Engineer: The target is a cytochrome c domain-containing protein from Vibrio.

Target sequence: MNKITPILILATSLAYASISHATPLDSAKQNYQSLCSSCHGKLGHGDGIAANGLKETPSNIYQELNSWFETEAELIDVVLNGNEEMPAWGSVLDQQQVKEIFAYIEHINQDK

Starting nanobody, numbered sequentially along the chain: EVQLVESGGGLVQAGGSLRLSCVASGITISNAVLAWYRQPPGNERDWVATIYQGAAAYADSVKGRFTVSRDNAKNTLYLQMNSLEPEDTATYYCWDMQRNIWGQGTLVTVSS

Structure prediction before any mutation:
Amino acid sequence: MNKITPILILATSLAYASISHATPLDSAKQNYQSLCSSCHGKLGHGDGIAANGLKETPSNIYQELNSWFETEAELIDVVLNGNEEMPAWGSVLDQQQVKEIFAYIEHINQDK
Amino acid sequence: EVQLVESGGGLVQAGGSLRLSCVASGITISNAVLAWYRQPPGNERDWVATIYQGAAAYADSVKGRFTVSRDNAKNTLYLQMNSLEPEDTATYYCWDMQRNIWGQGTLVTVSS
């Protein structure tokens, strides 16, 4: 006795779940590593391999994100508009992408 | 074995134009984050322009006058400098930001 199974319904449900594989954190990691980490370091502490070539030490982004007197909006503006030796990233990144980079930095500084 | 070599510097009158070249060897620049920096005589090094994946950013002092571009087939980064001013007098360096590799520099002198 062959039973008709609901396998077709389950297959369609799995297809919808597959649509959500891309995450902002993966894109943020790639952007941080490509654009920021050589100066700001693997963890955003301002200790990247290129820091010694700069006249001023790159900022500790993680510390600034957790500062009581710095707002995220102000830090985003610095990234987009640049500051002295730091390039203006606004032609490459938008505000949302910068927020996602900051979230990535917070994520990687949780002790694991 | 990795090298960046700038050329195209020289003496030019104010209002004139120059195109600088930065030829890379030992690396492929197609996905690199590349920048131009300059060091005016007696001053610290300043950011000029950055290019990544076809997007470019510029310091305010050069916007509208300078254009950065890349020729992947020639493994070469360019800086087109128009409407030159005496304040543009500097040694110009190209930099691979991800690998922390600097060129040796090319001197641009803008006379009034």

Analyst: All structures and effects discussed here come from computational prediction, and none has been measured.

Engineer: What does V33I+A56V+N100Q do to the nanobody?

Analyst: Predicted affinity is lower. In the parent sequence, CDR1 residue V33 rests against target L35 and W89, and the backbone of A56 in CDR2 hydrogen-bonds to target S91. N100 in CDR3 bonds to the target's I49 backbone and lies against I49 and A50. Each replacement is larger and may crowd its site, but the variant has no reliable pose to show which matters.

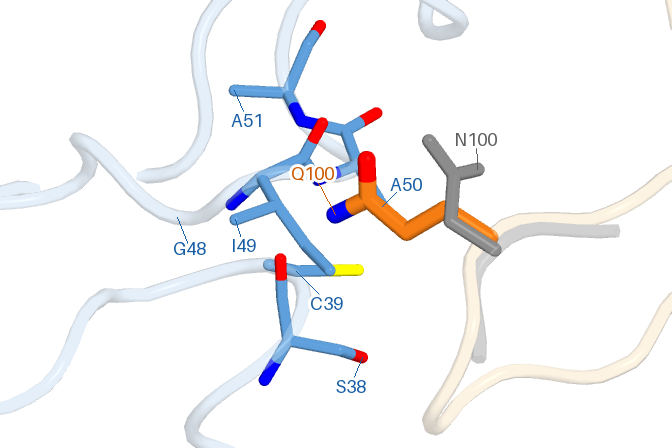
N100Q, overlaid on the parent's pose near target S38, I49 and A50, with the old side chain gray, the new one orange and target residues blue. Each close-up shows one of several predicted models, with close polar atoms joined by dashes; the text follows the consensus of the predictions, so the two can differ.

Engineer: What about T50I+Y52V+R99E?

Analyst: Computed binding is about unchanged, so the parent sequence stays. In CDR2, I50 keeps threonine's contact with target W89 and adds P87, while V52 keeps tyrosine's contact with target L35 and adds V92. Nonpolar side chains suit these neighbors, yet the extra contacts bring no net gain. In CDR3, R99 only grazes target I49, and E99 has no lasting partner.

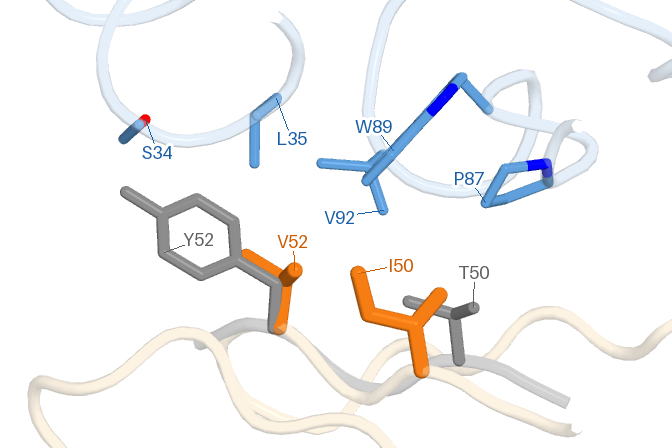
Y52V and T50I beside target L35, P87, W89 and V92.

Engineer: And M97S+R99K+N100G, all in CDR3?

Analyst: Computed binding goes down, with no dependable pose. The parent's M97 lies against target P87 and W89, and its backbone hydrogen-bonds to target S38. Serine probably cannot reach that nonpolar surface, and glycine has no side chain to replace the N100 amide. R99K keeps the charge at a marginal position.

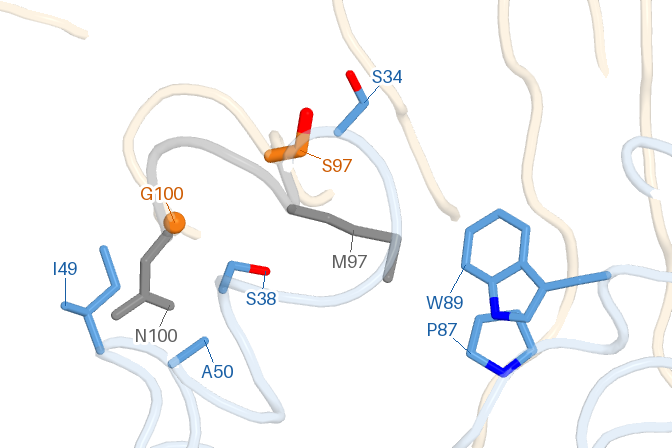
M97S and N100G, overlaid on the parent's pose near target S38, I49, P87 and W89.

Engineer: How does A57S+W95M+M97Q fare?

Analyst: It is computed to be unfavorable. Binder A57 only brushes target A88 and S91, whereas W95 rests on target A50. Methionine gives up that broad ring, and glutamine puts a polar amide where M97 meets target P87 and W89. Either could cost packing, though the variant's placement is uncertain.

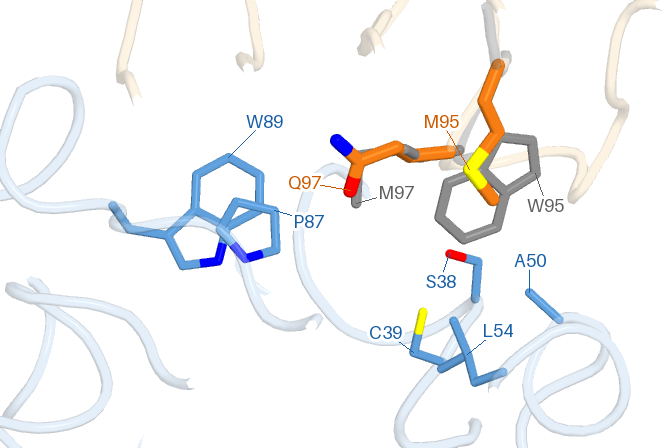
M97Q and W95M, overlaid on the parent's pose near target A50, L54, P87 and W89.

Engineer: What comes of T50S+Y52L+Q98R?

Analyst: This is expected to reduce affinity, and no clear binding mode emerges. Binder Q98 sits against helical target residue S34 and hydrogen-bonds to its backbone, a geometry the longer arginine may not match. S50 lacks threonine's methyl group beside target W89, and L52 reshapes the contact with target L35.

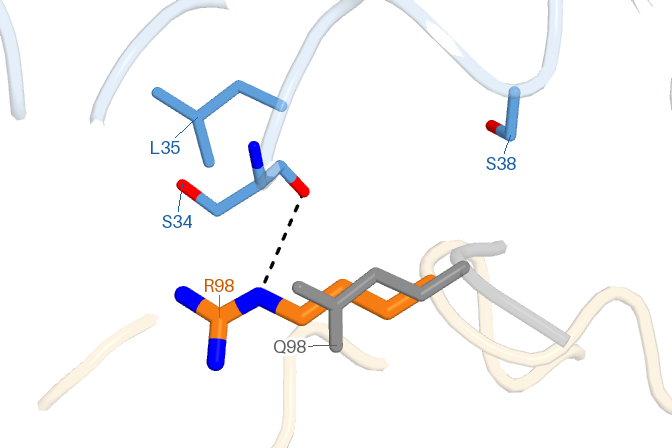
Q98R beside target S34, L35 and S38.

Engineer: And T50S+A57F+N100S?

Analyst: Predicted affinity is lower, without a trustworthy pose. The serines shorten binder side chains that touch target W89 and I49, while phenylalanine adds bulk where A57 hardly meets the target. Their separate effects cannot be untangled.

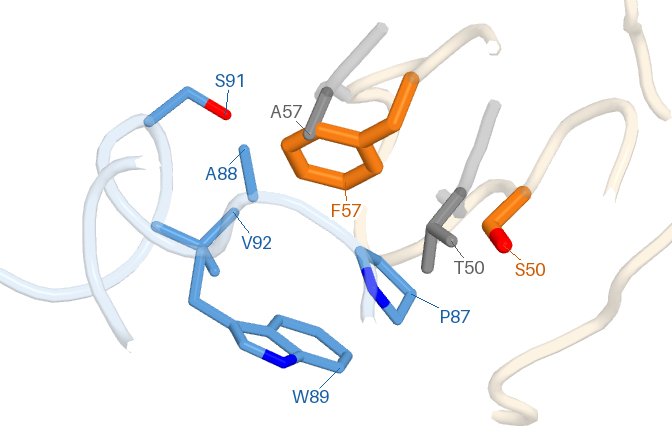
A57F and T50S near target P87, A88, W89, S91 and V92.

Engineer: What does T50V+A55L+A57P do within CDR2?

Analyst: Predicted affinity is much higher, and this becomes the parent sequence. V50 swaps a hydroxyl for a methyl and touches target P87 as well as W89. L55 keeps alanine's contact with target V92, and P57 settles against target W89 and V92. Better nonpolar coverage of this loop plausibly outweighs the loss of binder A56's backbone bond to target S91, though the credit belongs to the set.

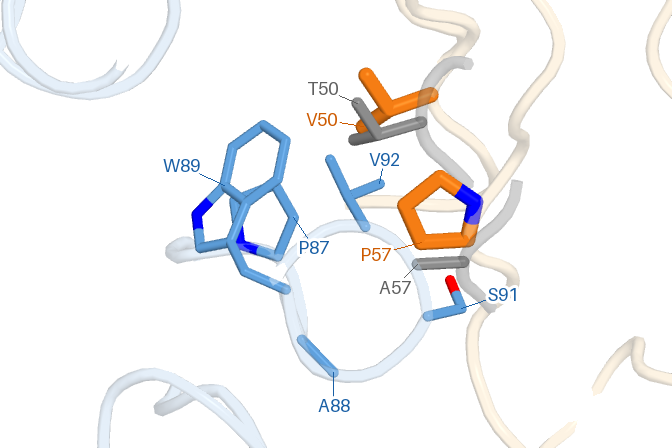
A57P and T50V beside target P87, W89 and V92.

Engineer: From there, what about Y52R+L55E+P57I?

Analyst: Computed binding goes down sharply, and the pose becomes unreliable. The parent's Y52 lies against target S34 and L35, and L55 against target V92, so charges now arrive beside largely nonpolar surfaces. Isoleucine also replaces the rigid proline ring next to target W89 and V92.

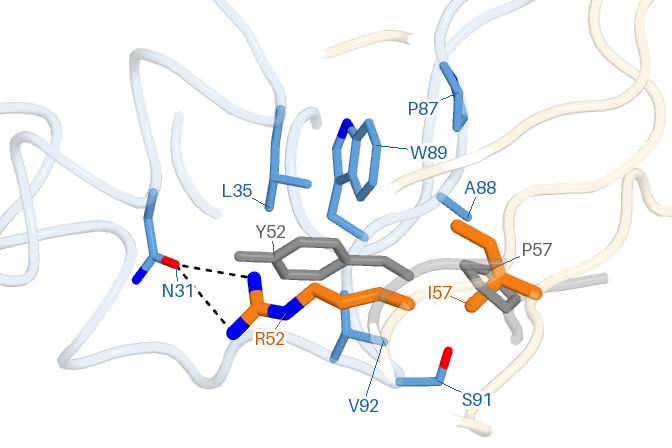
P57I and Y52R near target L35, W89 and V92.

Engineer: And L55S+A56T+P57F?

Analyst: That is computed to be favorable, giving a new parent sequence. F57 retains proline's contacts with target W89 and V92 and extends across P87, A88 and S91. Binder M97 also regains contact with target P87. Meanwhile S55 only skims target V92, and T56 loses alanine's faint contact with target S91. The broad ring is the likeliest contributor, but it also appears in the unfavorable T50S+A57F+N100S, so its value probably depends on the surrounding residues.

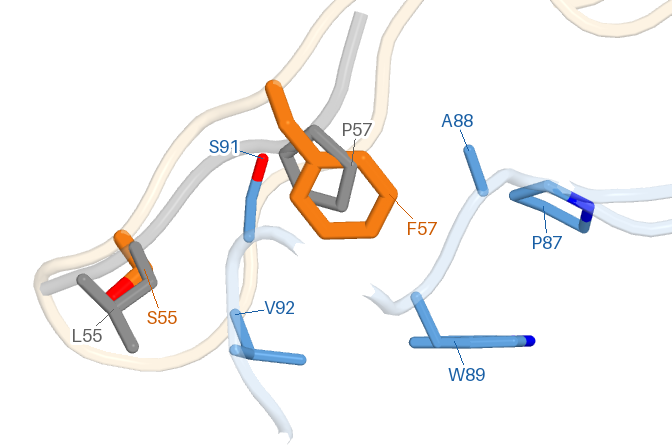
P57F and L55S beside target P87, A88, W89, S91 and V92.

Engineer: What happens with S55R+Q98S+R99T?

Analyst: It is predicted to be very damaging. Binder S55 and R99 have only glancing contacts, with target V92 and I49 respectively, but Q98 bonds to the target's S34 backbone. Serine may be too short for that bond, and R55 brings bulk and charge toward V92. With no settled pose, both explanations are tentative.

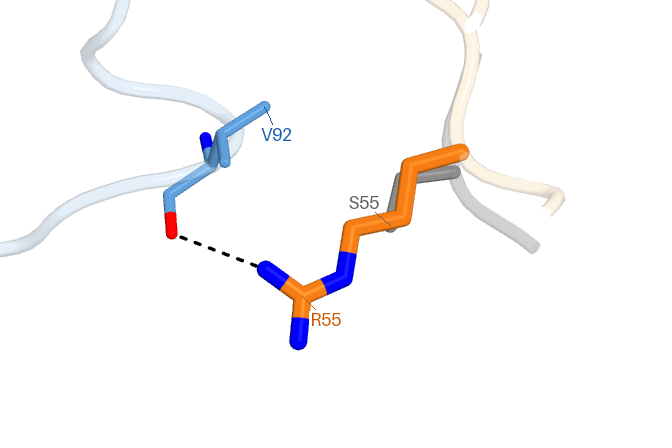
S55R near target V92.

Engineer: How about Y52F+M97L+N100Y?

Analyst: Predicted affinity is far lower, with no convincing placement. F52 drops only a hydroxyl near target L35. L97 stays nonpolar, but its branched shape may fit target P87 and W89 less well than flexible methionine. Y100 puts a large ring where a small amide bonds to the target's I49 backbone.

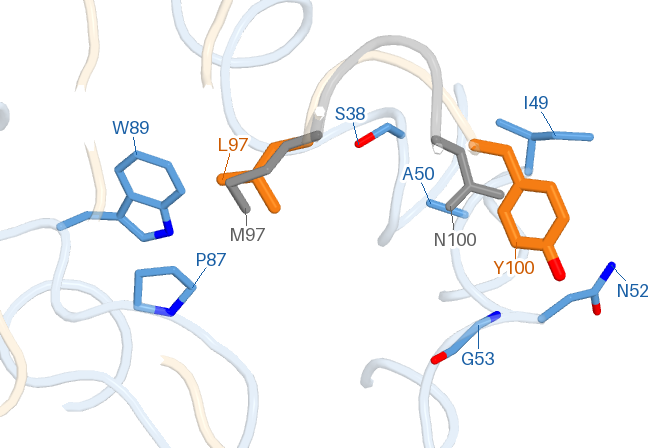
N100Y and M97L near target I49, A50, P87 and W89.

Engineer: And Y52T+F57Y+N100M?

Analyst: A large drop in affinity is expected, and the pose is uncertain. T52 shortens the side chain facing target L35, and Y57 adds a hydroxyl that may be hard to accommodate along the target's W89 loop. M100 cannot donate asparagine's side-chain hydrogen bond to the target's I49 backbone.

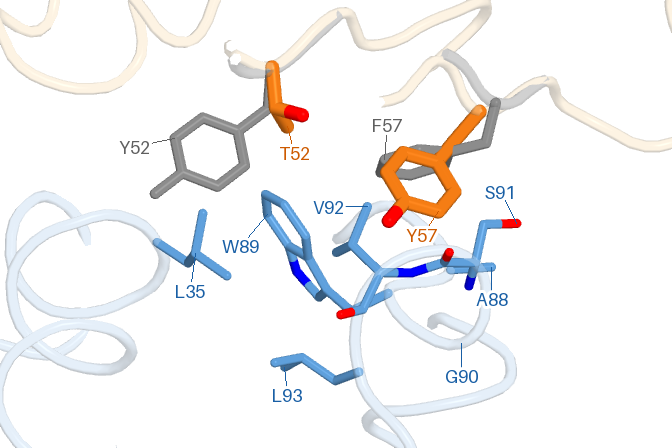
F57Y and Y52T, overlaid on the parent's pose near target L35, W89 and V92.

Engineer: What is the effect of Y52N+Q98V+N100Y?

Analyst: Computed binding goes down steeply. The variant removes both CDR3 amides that bond to the target backbone, at S34 and I49, and puts polar asparagine beside target L35. Losing those anchors could explain why it finds no reliable position.

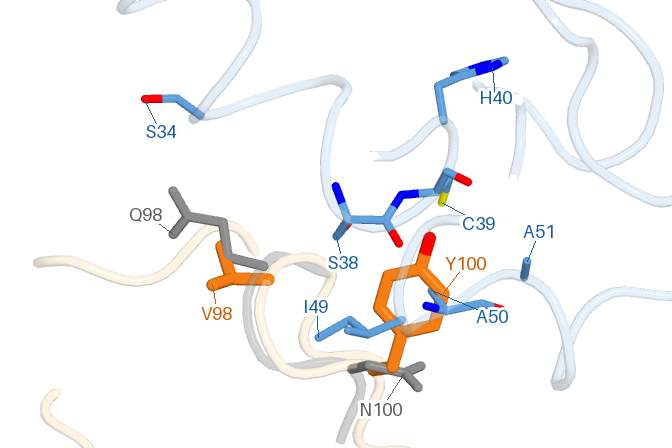
N100Y and Q98V, overlaid on the parent's pose near target S34, S38, I49 and A50.

Engineer: And F57R+M97I+N100S?

Analyst: This is computed to be strongly unfavorable, again without a clear pose. The parent's F57 and M97 both cover target P87 and W89. Charged arginine and branched isoleucine may disrupt that shared patch, while S100 may fall short of the target's I49 backbone.

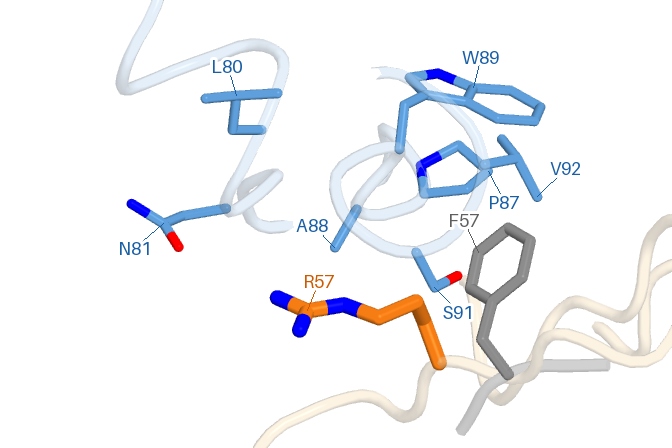
F57R near target P87, A88, W89, S91 and V92.

Engineer: What about Y52R+S55A+F57Y?

Analyst: Predicted affinity is much lower, and the placement is doubtful. S55A is a small change near target V92, but R52 brings charge beside target L35, and Y57 adds polarity to the ring covering target W89. Both recur from earlier unfavorable variants, though neither appears alone.

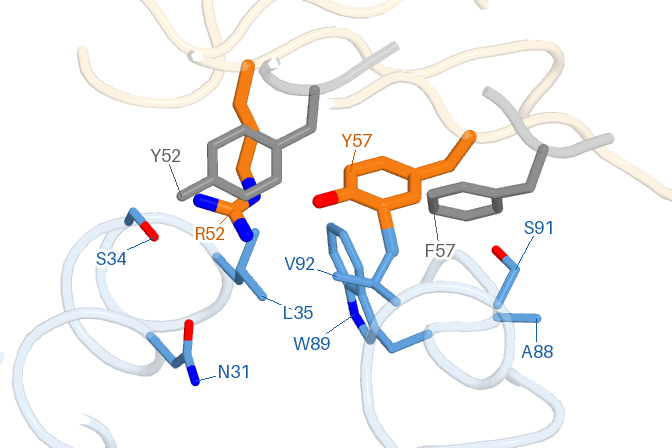
F57Y and Y52R near target L35, W89 and V92.

Engineer: How does S55T+F57H+R99F do?

Analyst: It is expected to reduce affinity greatly, and no firm pose results. Binder positions 55 and 99 scarcely reach the target in the parent sequence, so suspicion falls on H57. Its smaller, more polar ring may cover target P87, W89 and V92 poorly.

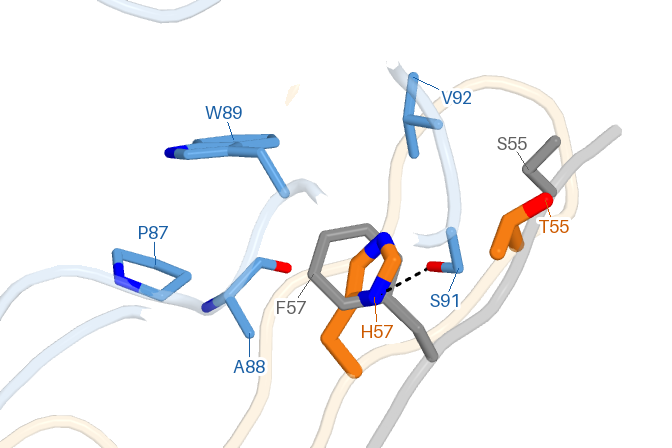
F57H and S55T near target P87, W89 and V92.

Engineer: And A32Q+F57A+Q98K?

Analyst: Computed binding goes down a long way. CDR1 position 32 makes no lasting contact with either side chain. A57 merely brushes target A88 and S91, giving up phenylalanine's packing. K98 loses the bond to target S34 and only grazes S38 and I49. Binder M97 also loses contact with target P87, and N100 its packing on target I49. A new backbone bond from binder T56 to target S91 evidently does not compensate.

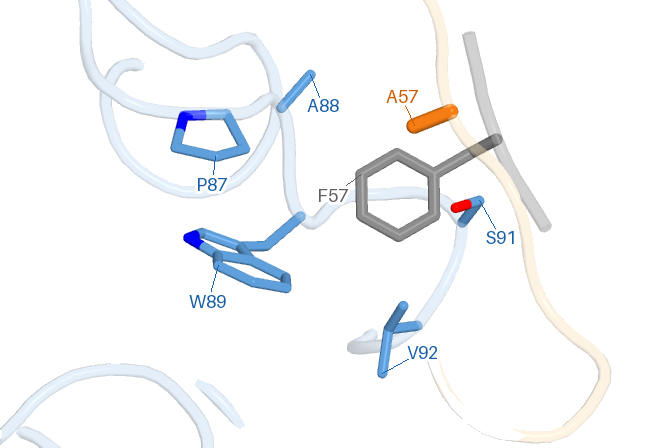
F57A beside target P87, A88, W89, S91 and V92.

Engineer: Which design comes out best overall?

Analyst: The one carrying T50V+A55S+A56T+A57F relative to the start. Its predicted affinity is much higher, and its modelled interface is moderately confident.

Its sequence is: EVQLVESGGGLVQAGGSLRLSCVASGITISNAVLAWYRQPPGNERDWVAVIYQGSTFYADSVKGRFTVSRDNAKNTLYLQMNSLEPEDTATYYCWDMQRNIWGQGTLVTVSS

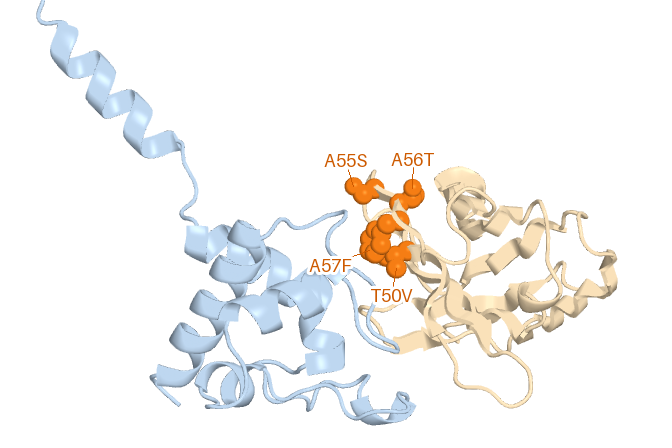
The final complex, with the target pale blue, the binder pale orange and side chains that differ from the start as orange spheres.

Engineer: What does this target want from a binder?

Analyst: The predictions favor nonpolar coverage of the target loop around P87, W89 and V92, supplied by binder V50, F57 and M97 together with framework W47. They also favor keeping the CDR3 amides, Q98 and N100, which bond to the target backbone at S34 and I49. Every variant replacing M97, Q98 or N100 has lower predicted affinity, though always alongside other substitutions.

Binder Y52 covers target L35, and valine is its only replacement seen in a tolerated variant. W95 rests on target L54. In the framework, Y37 bonds to the target's E85 backbone, R45 forms a salt bridge with E85 and bonds to the G53 backbone, and E44 lies against target K55. These framework residues are never varied, so their importance is inferred from contacts alone.

Binder positions 55, 56 and 99 contribute little direct contact in the best design. The changes to avoid, on these predictions, are charged or polar side chains at 52 and 57, serine at 50, shrinking F57 to alanine, and resizing the CDR3 side chains that anchor the interface.